# A nanobody against a Vibrio fimbrial protein

The target, a fimbrial protein from Vibrio or possibly one domain of it: MIKKLSSFLLMAVFSFSVNAACNKDECVGKGNEVVTSLMVHEGGVYVIPPEGSRNNLDCRLDGHSMTLNHSHPYFKEVYSTILTAMATNNKLMVRIKNGSQGCQVAYARIYY

The starting binder, a 125-residue nanobody: QVQLQESGGGLVQAGGSLRLSCTTSGFTFSIDELSWFRQAPGEEREFVGAILWLGSYTDYADSVKGRFTISRDNAKNTFYLQMNSLKTEDTAVYYCAAYVPSSDPYDFGRSKYYWGQGTQVTVSS

This is the structural model for those sequences.
Amino acid sequence: MIKKLSSFLLMAVFSFSVNAACNKDECVGKGNEVVTSLMVHEGGVYVIPPEGSRNNLDCRLDGHSMTLNHSHPYFKEVYSTILTAMATNNKLMVRIKNGSQGCQVAYARIYY
Amino acid sequence: QVQLQESGGGLVQAGGSLRLSCTTSGFTFSIDELSWFRQAPGEEREFVGAILWLGSYTDYADSVKGRFTISRDNAKNTFYLQMNSLKTEDTAVYYCAAYVPSSDPYDFGRSKYYWGQGTQVTVSS
Repeated sequence: MIKKLSSFLLMAVFSFSVNAACNKDECVGKGNEVVTSLMVHEGGVYVIPPEGSRNNLDCRLDGHSMTLNHSHPYFKEVYSTILTAMATNNKLMVRIKNGSQGCQVAYARIYY
Repeated sequence: QVQLQESGGGLVQAGGSLRLSCTTSGFTFSIDELSWFRQAPGEEREFVGAILWLGSYTDYADSVKGRFTISRDNAKNTFYLQMNSLKTEDTAVYYCAAYVPSSDPYDFGRSKYYWGQGTQVTVSS
């Protein structure tokens, strides 16, 4: 037990630490870790990804946020998926549109 | 297992058009998206565009929007990159990729891309 925890901690201070993480294309982790803050506004939803890795995303954050705009053809469906993942704390992946201004959300996937 | 094979690369004059094909094989029950990337000499691989497995949603890098179109033919397990109004800066090796999410809800690693071998596109002035 303790040795496994130590090895895992050594390897995962980085990937295990139950913190969600972002790479060039996506942020993934538990729902309430992938979304550290969520703000609904007249243009859509700001989805704030984890601080430690959000600058890895291949897009321009709006301040610190990914954006889910009302113009997204599946706005309600993507928003509902994100909210469900936050409420259940299931694994969530949020994919961004590479190169986009505001790091526009492309789609999301919840895992059970 | 998923395999991807590109075709359709070649030499084309600026302003011209070219269509790349990517044939997938193996069952694709877990593929989320099919995408094109490109890599010019001395540069990092960059995203060109993607299409979701199930349908209509496409996404393109700003540098190719309006000129490039991704489409697919599920009956042939093939998806395409139609490149119009080509510029010399579009010269690169083009890769198709399949994005396969992890099925394990506790896996902290990122989902896996499967890559084709690449096809050279050269745009002359």

The site on the target combines strands and loops. It takes in much of the stretch from Asn19 to Lys30, a loop from His72 to Tyr74, and parts of the segments from Lys91 to Asn98 and Ala106 to Tyr112. Numbering runs sequentially along each chain, with no antibody scheme.

All structures and binding effects here come from computational prediction, and none from laboratory measurement. Each mutant is built on the best design so far, the incumbent, and compared with it.

## The binder's three loops

The first mutant changes phenylalanine 29 to aspartate in CDR1 and leucine 54 to glycine in CDR2. The starting binder cannot be placed reliably on the target, so neither residue has assignable contacts. Modeling suggests that the binder loses affinity. Its placement stays uncertain, and the effects of the two replacements cannot be separated.

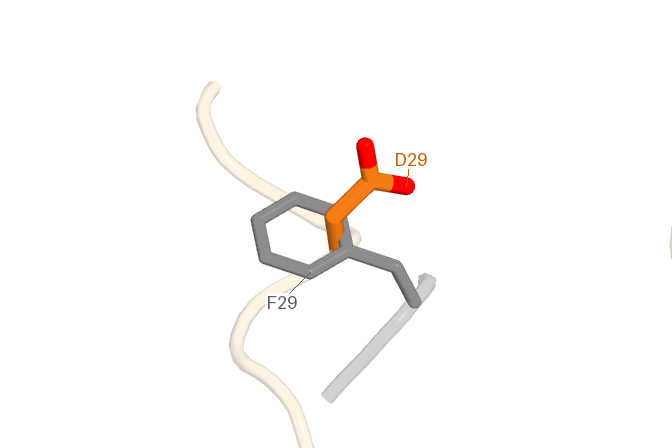
Binder phenylalanine 29 (gray) to aspartate (orange), with no target residue, otherwise shown in blue, near enough to draw. In every panel, a dashed line is a polar contact in that particular model; the text counts only contacts that most of the models share.

In CDR3, changing tyrosine 99 to methionine is predicted to weaken binding. Neither version has a dependable pose, so contacts cannot explain the loss.

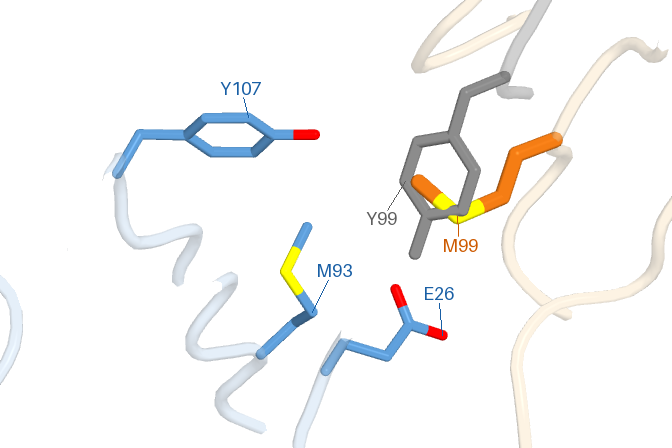
Binder tyrosine 99 to methionine, with target Glu26, Met93 and Tyr107.

Two positions along comes proline 101 to isoleucine. What this does to predicted binding is reduce it. The pose is still unresolved, though losing proline's constraint on the backbone may matter.

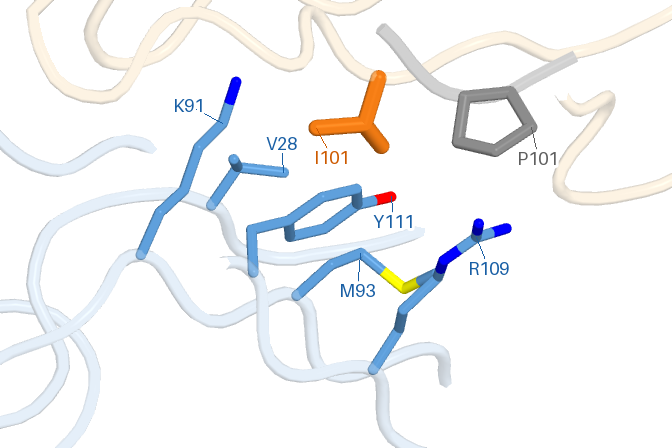
Binder proline 101 to isoleucine, with target Met93, Arg109 and Tyr111 among its neighbors.

Changing tyrosine 113 to phenylalanine removes a hydroxyl and keeps the ring. Computationally, this mutant binds less favorably than the incumbent. The hydroxyl seems useful, but without a settled pose it has no identifiable partner.

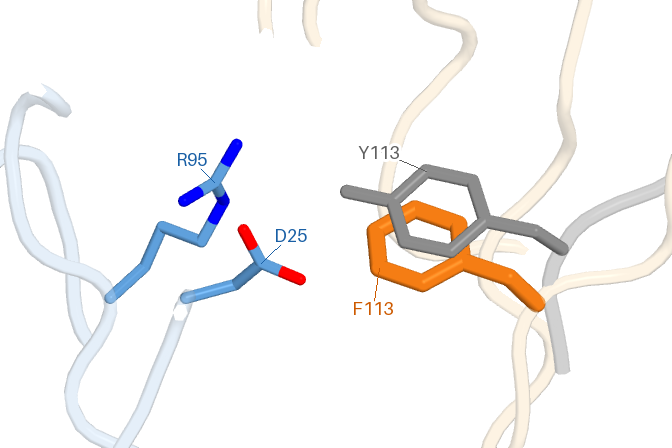
Binder tyrosine 113 to phenylalanine, with target Asp25 and Arg95.

Changing serine 102 to aspartate adds a negative charge to CDR3. In terms of predicted binding, it is an improvement, and this mutant becomes the incumbent. The binder now has a defined pose, in which its Asp102 forms a salt bridge with target Lys91 and a backbone hydrogen bond to target Tyr111. The charge pair plausibly anchors the loop.

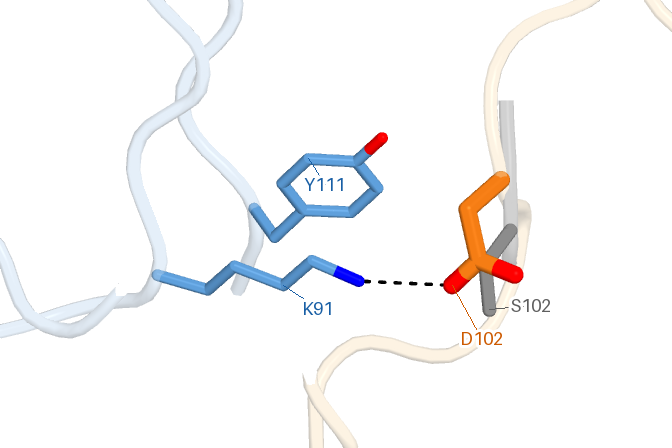
Binder serine 102 to aspartate, with target Lys91 and Tyr111.

## Around target Arg95, Tyr107 and Arg109

The next mutant pairs aspartate 32 to asparagine with tyrosine 57 to histidine. Binder Asp32 rests against target Tyr107 and forms a salt bridge with target Arg109, while binder Tyr57 lies along target Lys97 and hydrogen-bonds to it. Against the incumbent, the pair likely loses on predicted binding by a wide margin. No reliable pose remains. Neutralizing the salt bridge is a reasonable suspect, but either replacement could be responsible.

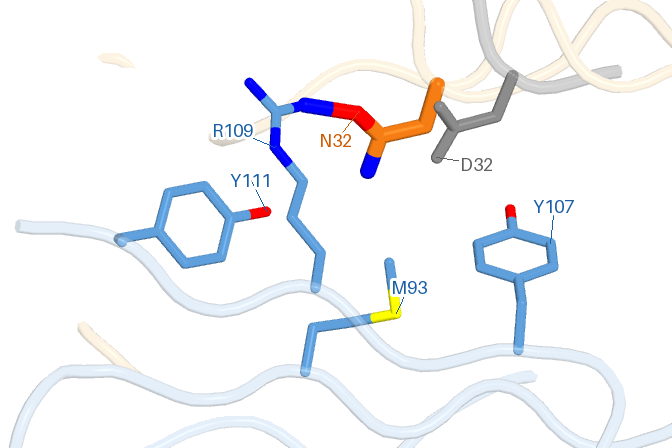
Binder aspartate 32 to asparagine, with target Met93, Tyr107, Arg109 and Tyr111.

Another mutant combines glutamate 33 to isoleucine with proline 105 to leucine. Binder Glu33 makes a salt bridge with target Arg95, and both touches and hydrogen-bonds to target Tyr107. Binder Pro105 sits against target Tyr111 and Tyr112. Modeling suggests a large loss of affinity. The binder can no longer be placed with confidence. Isoleucine cannot pair with a charge, and leucine may reshape the loop, but their shares of the loss are unknown.

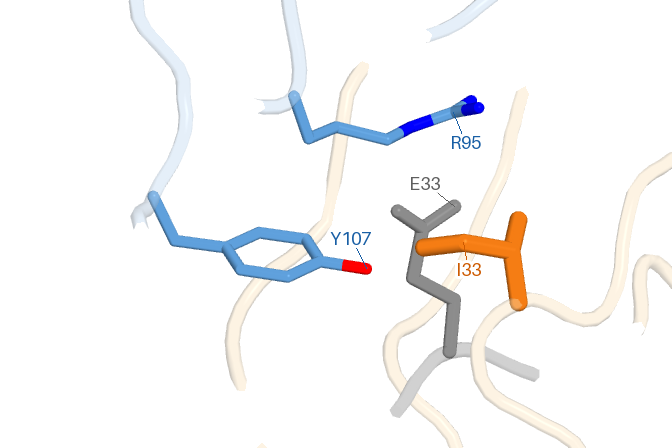
Binder glutamate 33 to isoleucine, with target Arg95 and Tyr107.

Now take tyrosine 99 to glutamine together with proline 101 to tryptophan. The tyrosine contacts target Asp25 and Arg95 and hydrogen-bonds to target Glu26, and the proline leans on target Arg109. These replacements are predicted to weaken binding greatly. The pose becomes uncertain, perhaps through the missing ring at 99, the added bulk at 101, or both.

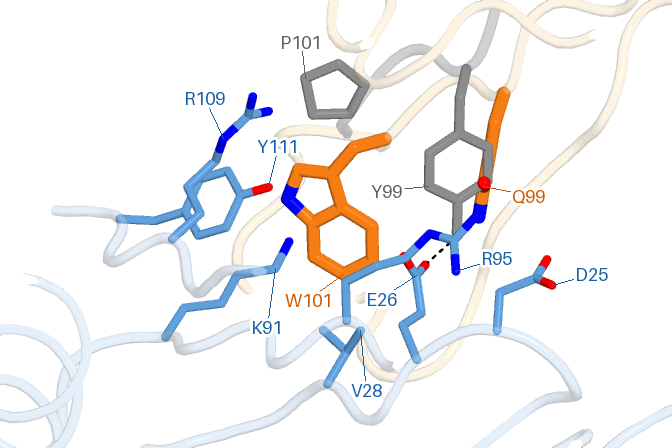
Binder tyrosine 99 to glutamine and proline 101 to tryptophan, with target residues including Asp25, Glu26, Arg95 and Arg109.

Changing proline 101 to aspartate puts an acid at the position touching target Arg109. What this does to modeled binding is reduce it sharply. No trustworthy pose emerges, despite the opposite charge nearby. Since isoleucine also fares poorly, as does the mutant containing tryptophan, this position probably depends on proline's compact, rigid shape.

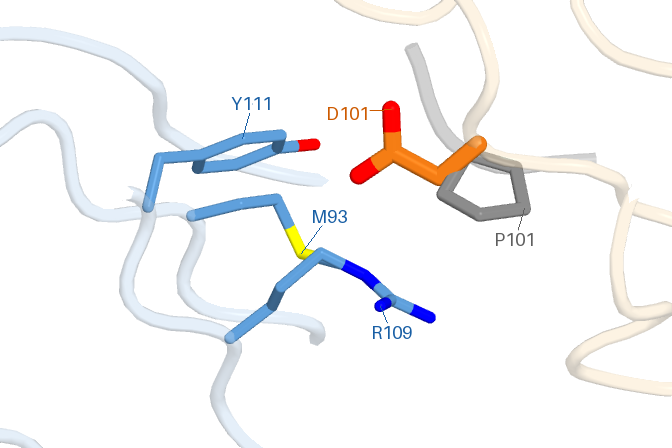
Binder proline 101 to aspartate, laid onto the earlier design's pose, with target Met93, Arg109 and Tyr111.

## The target's Ala21 to Val28 stretch

The next replacement is arginine 110 to phenylalanine, at a CDR3 position that contacts target Asn23. Computationally, the mutant binds far more favorably than the incumbent and takes its place. The ring lies against target Ala21, Cys22, Asn23, Glu26 and Val28. Covering this partly nonpolar patch apparently outweighs the loss of binder Tyr57's hydrogen bond to target Lys97.

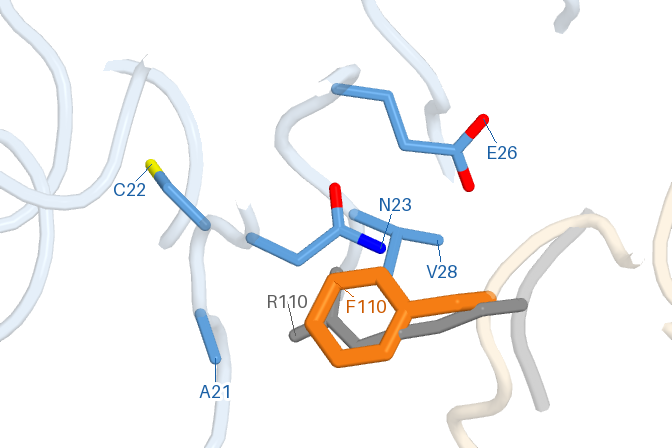
Binder arginine 110 to phenylalanine, with target Ala21, Cys22, Asn23, Glu26 and Val28.

## From target Lys91 to Asn98

Consider aspartate 104 to serine, where the old residue makes a backbone hydrogen bond to target Lys91. In terms of predicted binding, this is neither a gain nor a loss, and the incumbent stays. Serine keeps the bond, and binder Phe108 picks up a contact with target Ala20. A bond made through the backbone presumably depends little on the side chain.

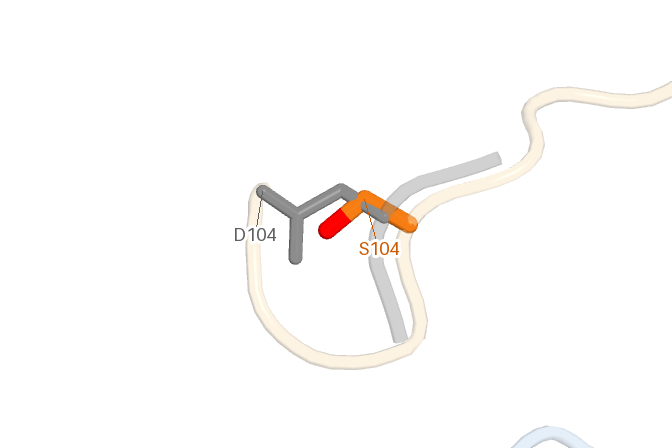
Binder aspartate 104 to serine, with no target residue near enough to draw.

The following mutant joins aspartate 104 to serine with glutamate 33 to aspartate, shortening the acid that engages target Arg95 and Tyr107. Against the incumbent, it likely wins on predicted binding, and both replacements carry forward. Both positions keep their contacts, while binder Phe47, Phe108 and Tyr113 gain contacts with target Asn98, Ala20 and Asp25, respectively. Because the serine alone is neutral, the gain probably comes from binder Asp33, by itself or in combination. A shorter acid may draw the surfaces closer.

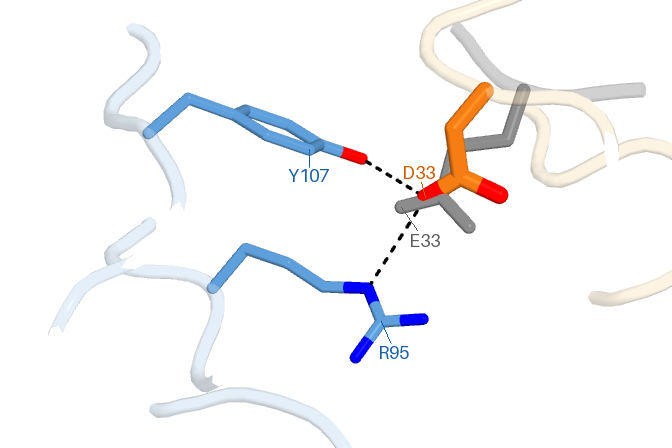
Binder glutamate 33 to aspartate, with target Arg95 and Tyr107.

Next is tyrosine 57 to glutamine. In this incumbent the tyrosine nestles against target His72, Pro73, Tyr74 and Lys97, and again hydrogen-bonds to that lysine. Modeling suggests that the binder loses affinity. Glutamine trades all of this for a hydrogen bond to the backbone of target Ala106, probably poor compensation for a ring's broad surface. Binder Phe108 also shifts from target Ala20, Ala21 and Val28 to target Gly29 and Lys30.

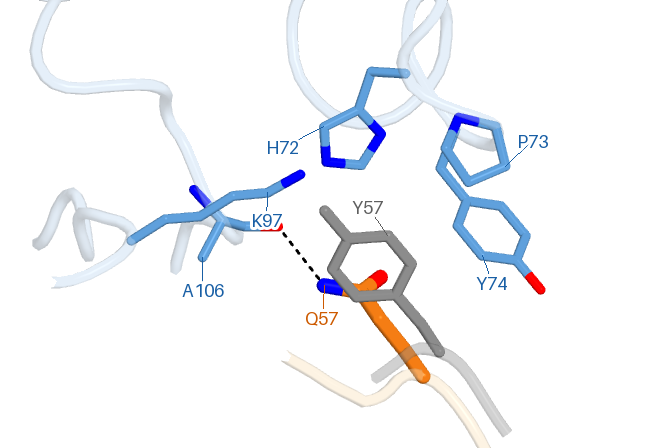
Binder tyrosine 57 to glutamine, with target His72, Pro73, Tyr74, Lys97 and Ala106.

Changing glycine 109 to serine alters a residue that only grazes target Glu26, Val28 and Lys91. The replacement is predicted to weaken binding. Serine's contacts are just as faint and do not explain the result. However, binder Phe108 makes the same shift toward target Gly29 and Lys30, and binder Pro105 meets target Tyr112. Glycine may allow a loop shape that serine disfavors.

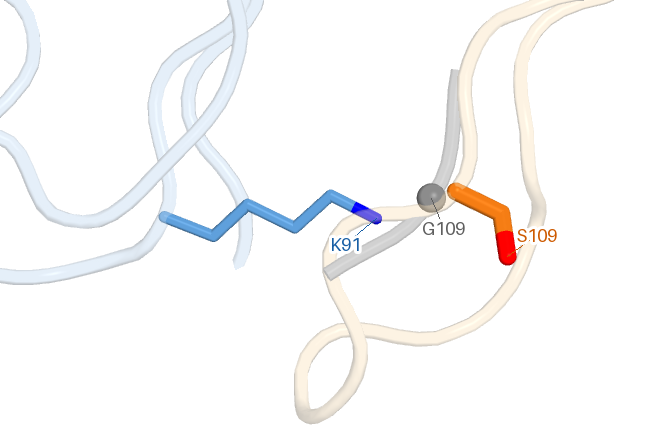
Binder glycine 109 to serine, with target Lys91.

## The neighborhood of target Glu26

Changing tyrosine 99 to tryptophan enlarges the residue that rests on target Asp25 and Arg95 and hydrogen-bonds to target Glu26. What this does to predicted binding is reduce it greatly. Tryptophan touches the same residues but makes no hydrogen bond, suggesting that aromatic contact alone is insufficient here.

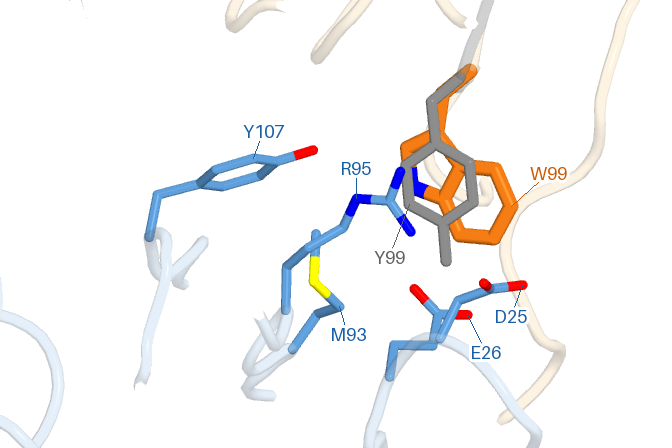
Binder tyrosine 99 to tryptophan, with target Asp25, Glu26, Met93, Arg95 and Tyr107.

Phenylalanine 110 to valine places a branched hydrophobic side chain where the ring covers the target patch from Ala21 to Val28. Computationally, this mutant binds far less favorably than the incumbent. Valine scarcely reaches target Asn23, Glu26 and Val28, and binder Phe108 again moves to target Gly29 and Lys30. The patch seems to require reach as well as hydrophobicity.

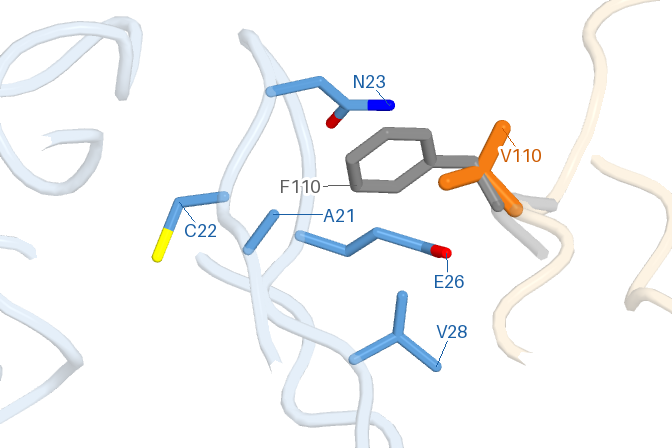
Binder phenylalanine 110 to valine, with target Ala21, Cys22, Asn23, Glu26 and Val28.

A double mutant changes tyrosine 99 to lysine and aspartate 102 to asparagine. The old residues supply a hydrogen bond to target Glu26 and a salt bridge with target Lys91, respectively. In terms of predicted binding, this is a large step backward. Binder Lys99 forms a salt bridge with target Glu26 but sits against the like charge of target Arg95. Binder Asn102 has backbone hydrogen bonds to target Lys91 and Tyr111 but no salt bridge, and binder Phe108 shifts too. Repulsion and the lost charge pair may both contribute.

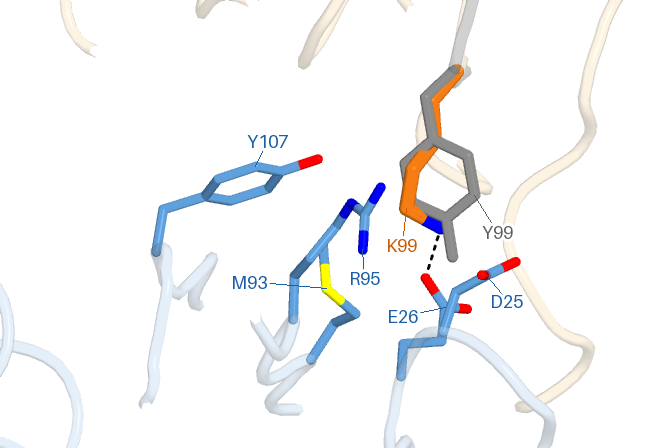
Binder tyrosine 99 to lysine, with target Asp25, Glu26, Met93, Arg95 and Tyr107.

Phenylalanine 110 to arginine exchanges the ring on the target's Ala21 to Val28 patch for the starting residue. Against the incumbent, it likely loses heavily on predicted binding. Arginine hydrogen-bonds to the backbone of target Ala21 and touches target Ala21, Asn23 and Val28, but no longer covers target Cys22 or Glu26. Binder Phe108 is displaced again. Length and a polar bond apparently cannot substitute for a flat, nonpolar face.

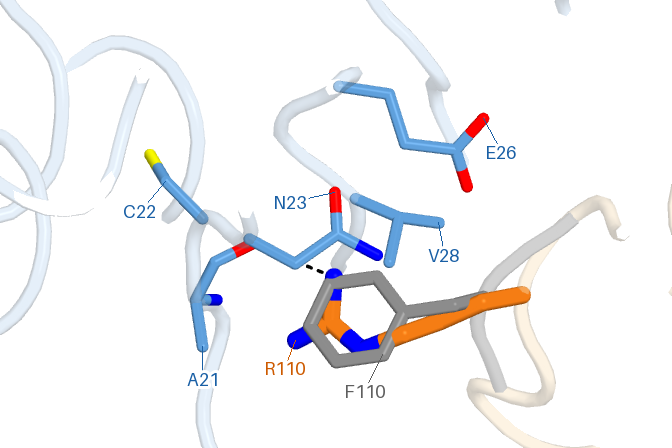
Binder phenylalanine 110 to arginine, with target Ala21, Cys22, Asn23, Glu26 and Val28.

Tyrosine 99 to leucine puts an aliphatic side chain at the position contacting target Asp25, Glu26 and Arg95. Modeling suggests a steep fall in affinity. Leucine retains only the contact with target Arg95. Together with the other replacements here, this suggests that tyrosine's ring and hydroxyl are both needed.

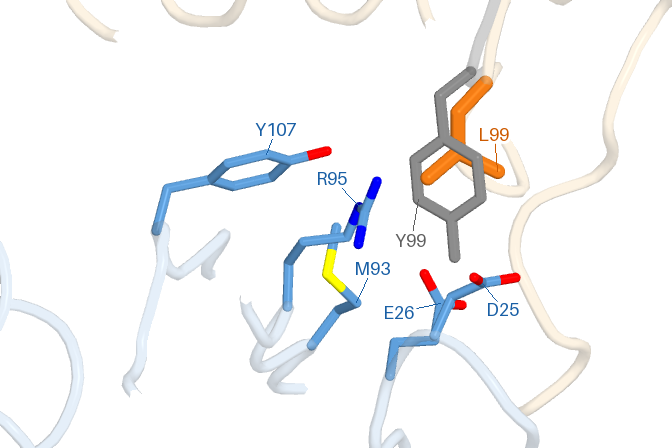
Binder tyrosine 99 to leucine, with target Asp25, Glu26, Met93, Arg95 and Tyr107.

## The whole interface

The best design overall carries glutamate 33 to aspartate, serine 102 to aspartate, aspartate 104 to serine and arginine 110 to phenylalanine. It is predicted to bind far better than the start, with a confidently modeled interface.

Its sequence: QVQLQESGGGLVQAGGSLRLSCTTSGFTFSIDDLSWFRQAPGEEREFVGAILWLGSYTDYADSVKGRFTISRDNAKNTFYLQMNSLKTEDTAVYYCAAYVPDSSPYDFGFSKYYWGQGTQVTVSS

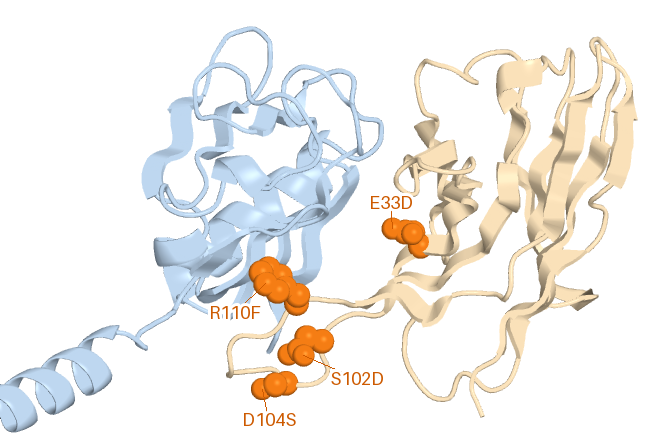
The final complex, with the target pale blue, the binder pale orange and the side chains that differ from the start as orange spheres.

The predictions favor acidic side chains facing the target's basic strand residues: binder Asp32 with target Arg109, binder Asp33 with target Arg95, and binder Asp102 with target Lys91. At binder position 33, the shorter acid appears preferable.

They also favor particular aromatic residues. Binder position 110 does best with phenylalanine over the target's Ala21 to Val28 patch, position 99 with tyrosine bonding to target Glu26, and position 57 with tyrosine against the target's His72 to Tyr74 loop and Lys97. Binder Tyr113 is favored with its hydroxyl, and in the final model it hydrogen-bonds to target Arg95. Binder Pro101 and Gly109 are worth keeping, probably for loop shape, while position 104 accepts either aspartate or serine.

The models argue against exchanging these rings for smaller or flexible side chains, enlarging the binder's residue 99, or replacing its Pro101 merely to match a nearby charge. Less directly, since the evidence comes from double mutants, they also disfavor removing the salt-bridging acids or placing a positive charge beside target Arg95.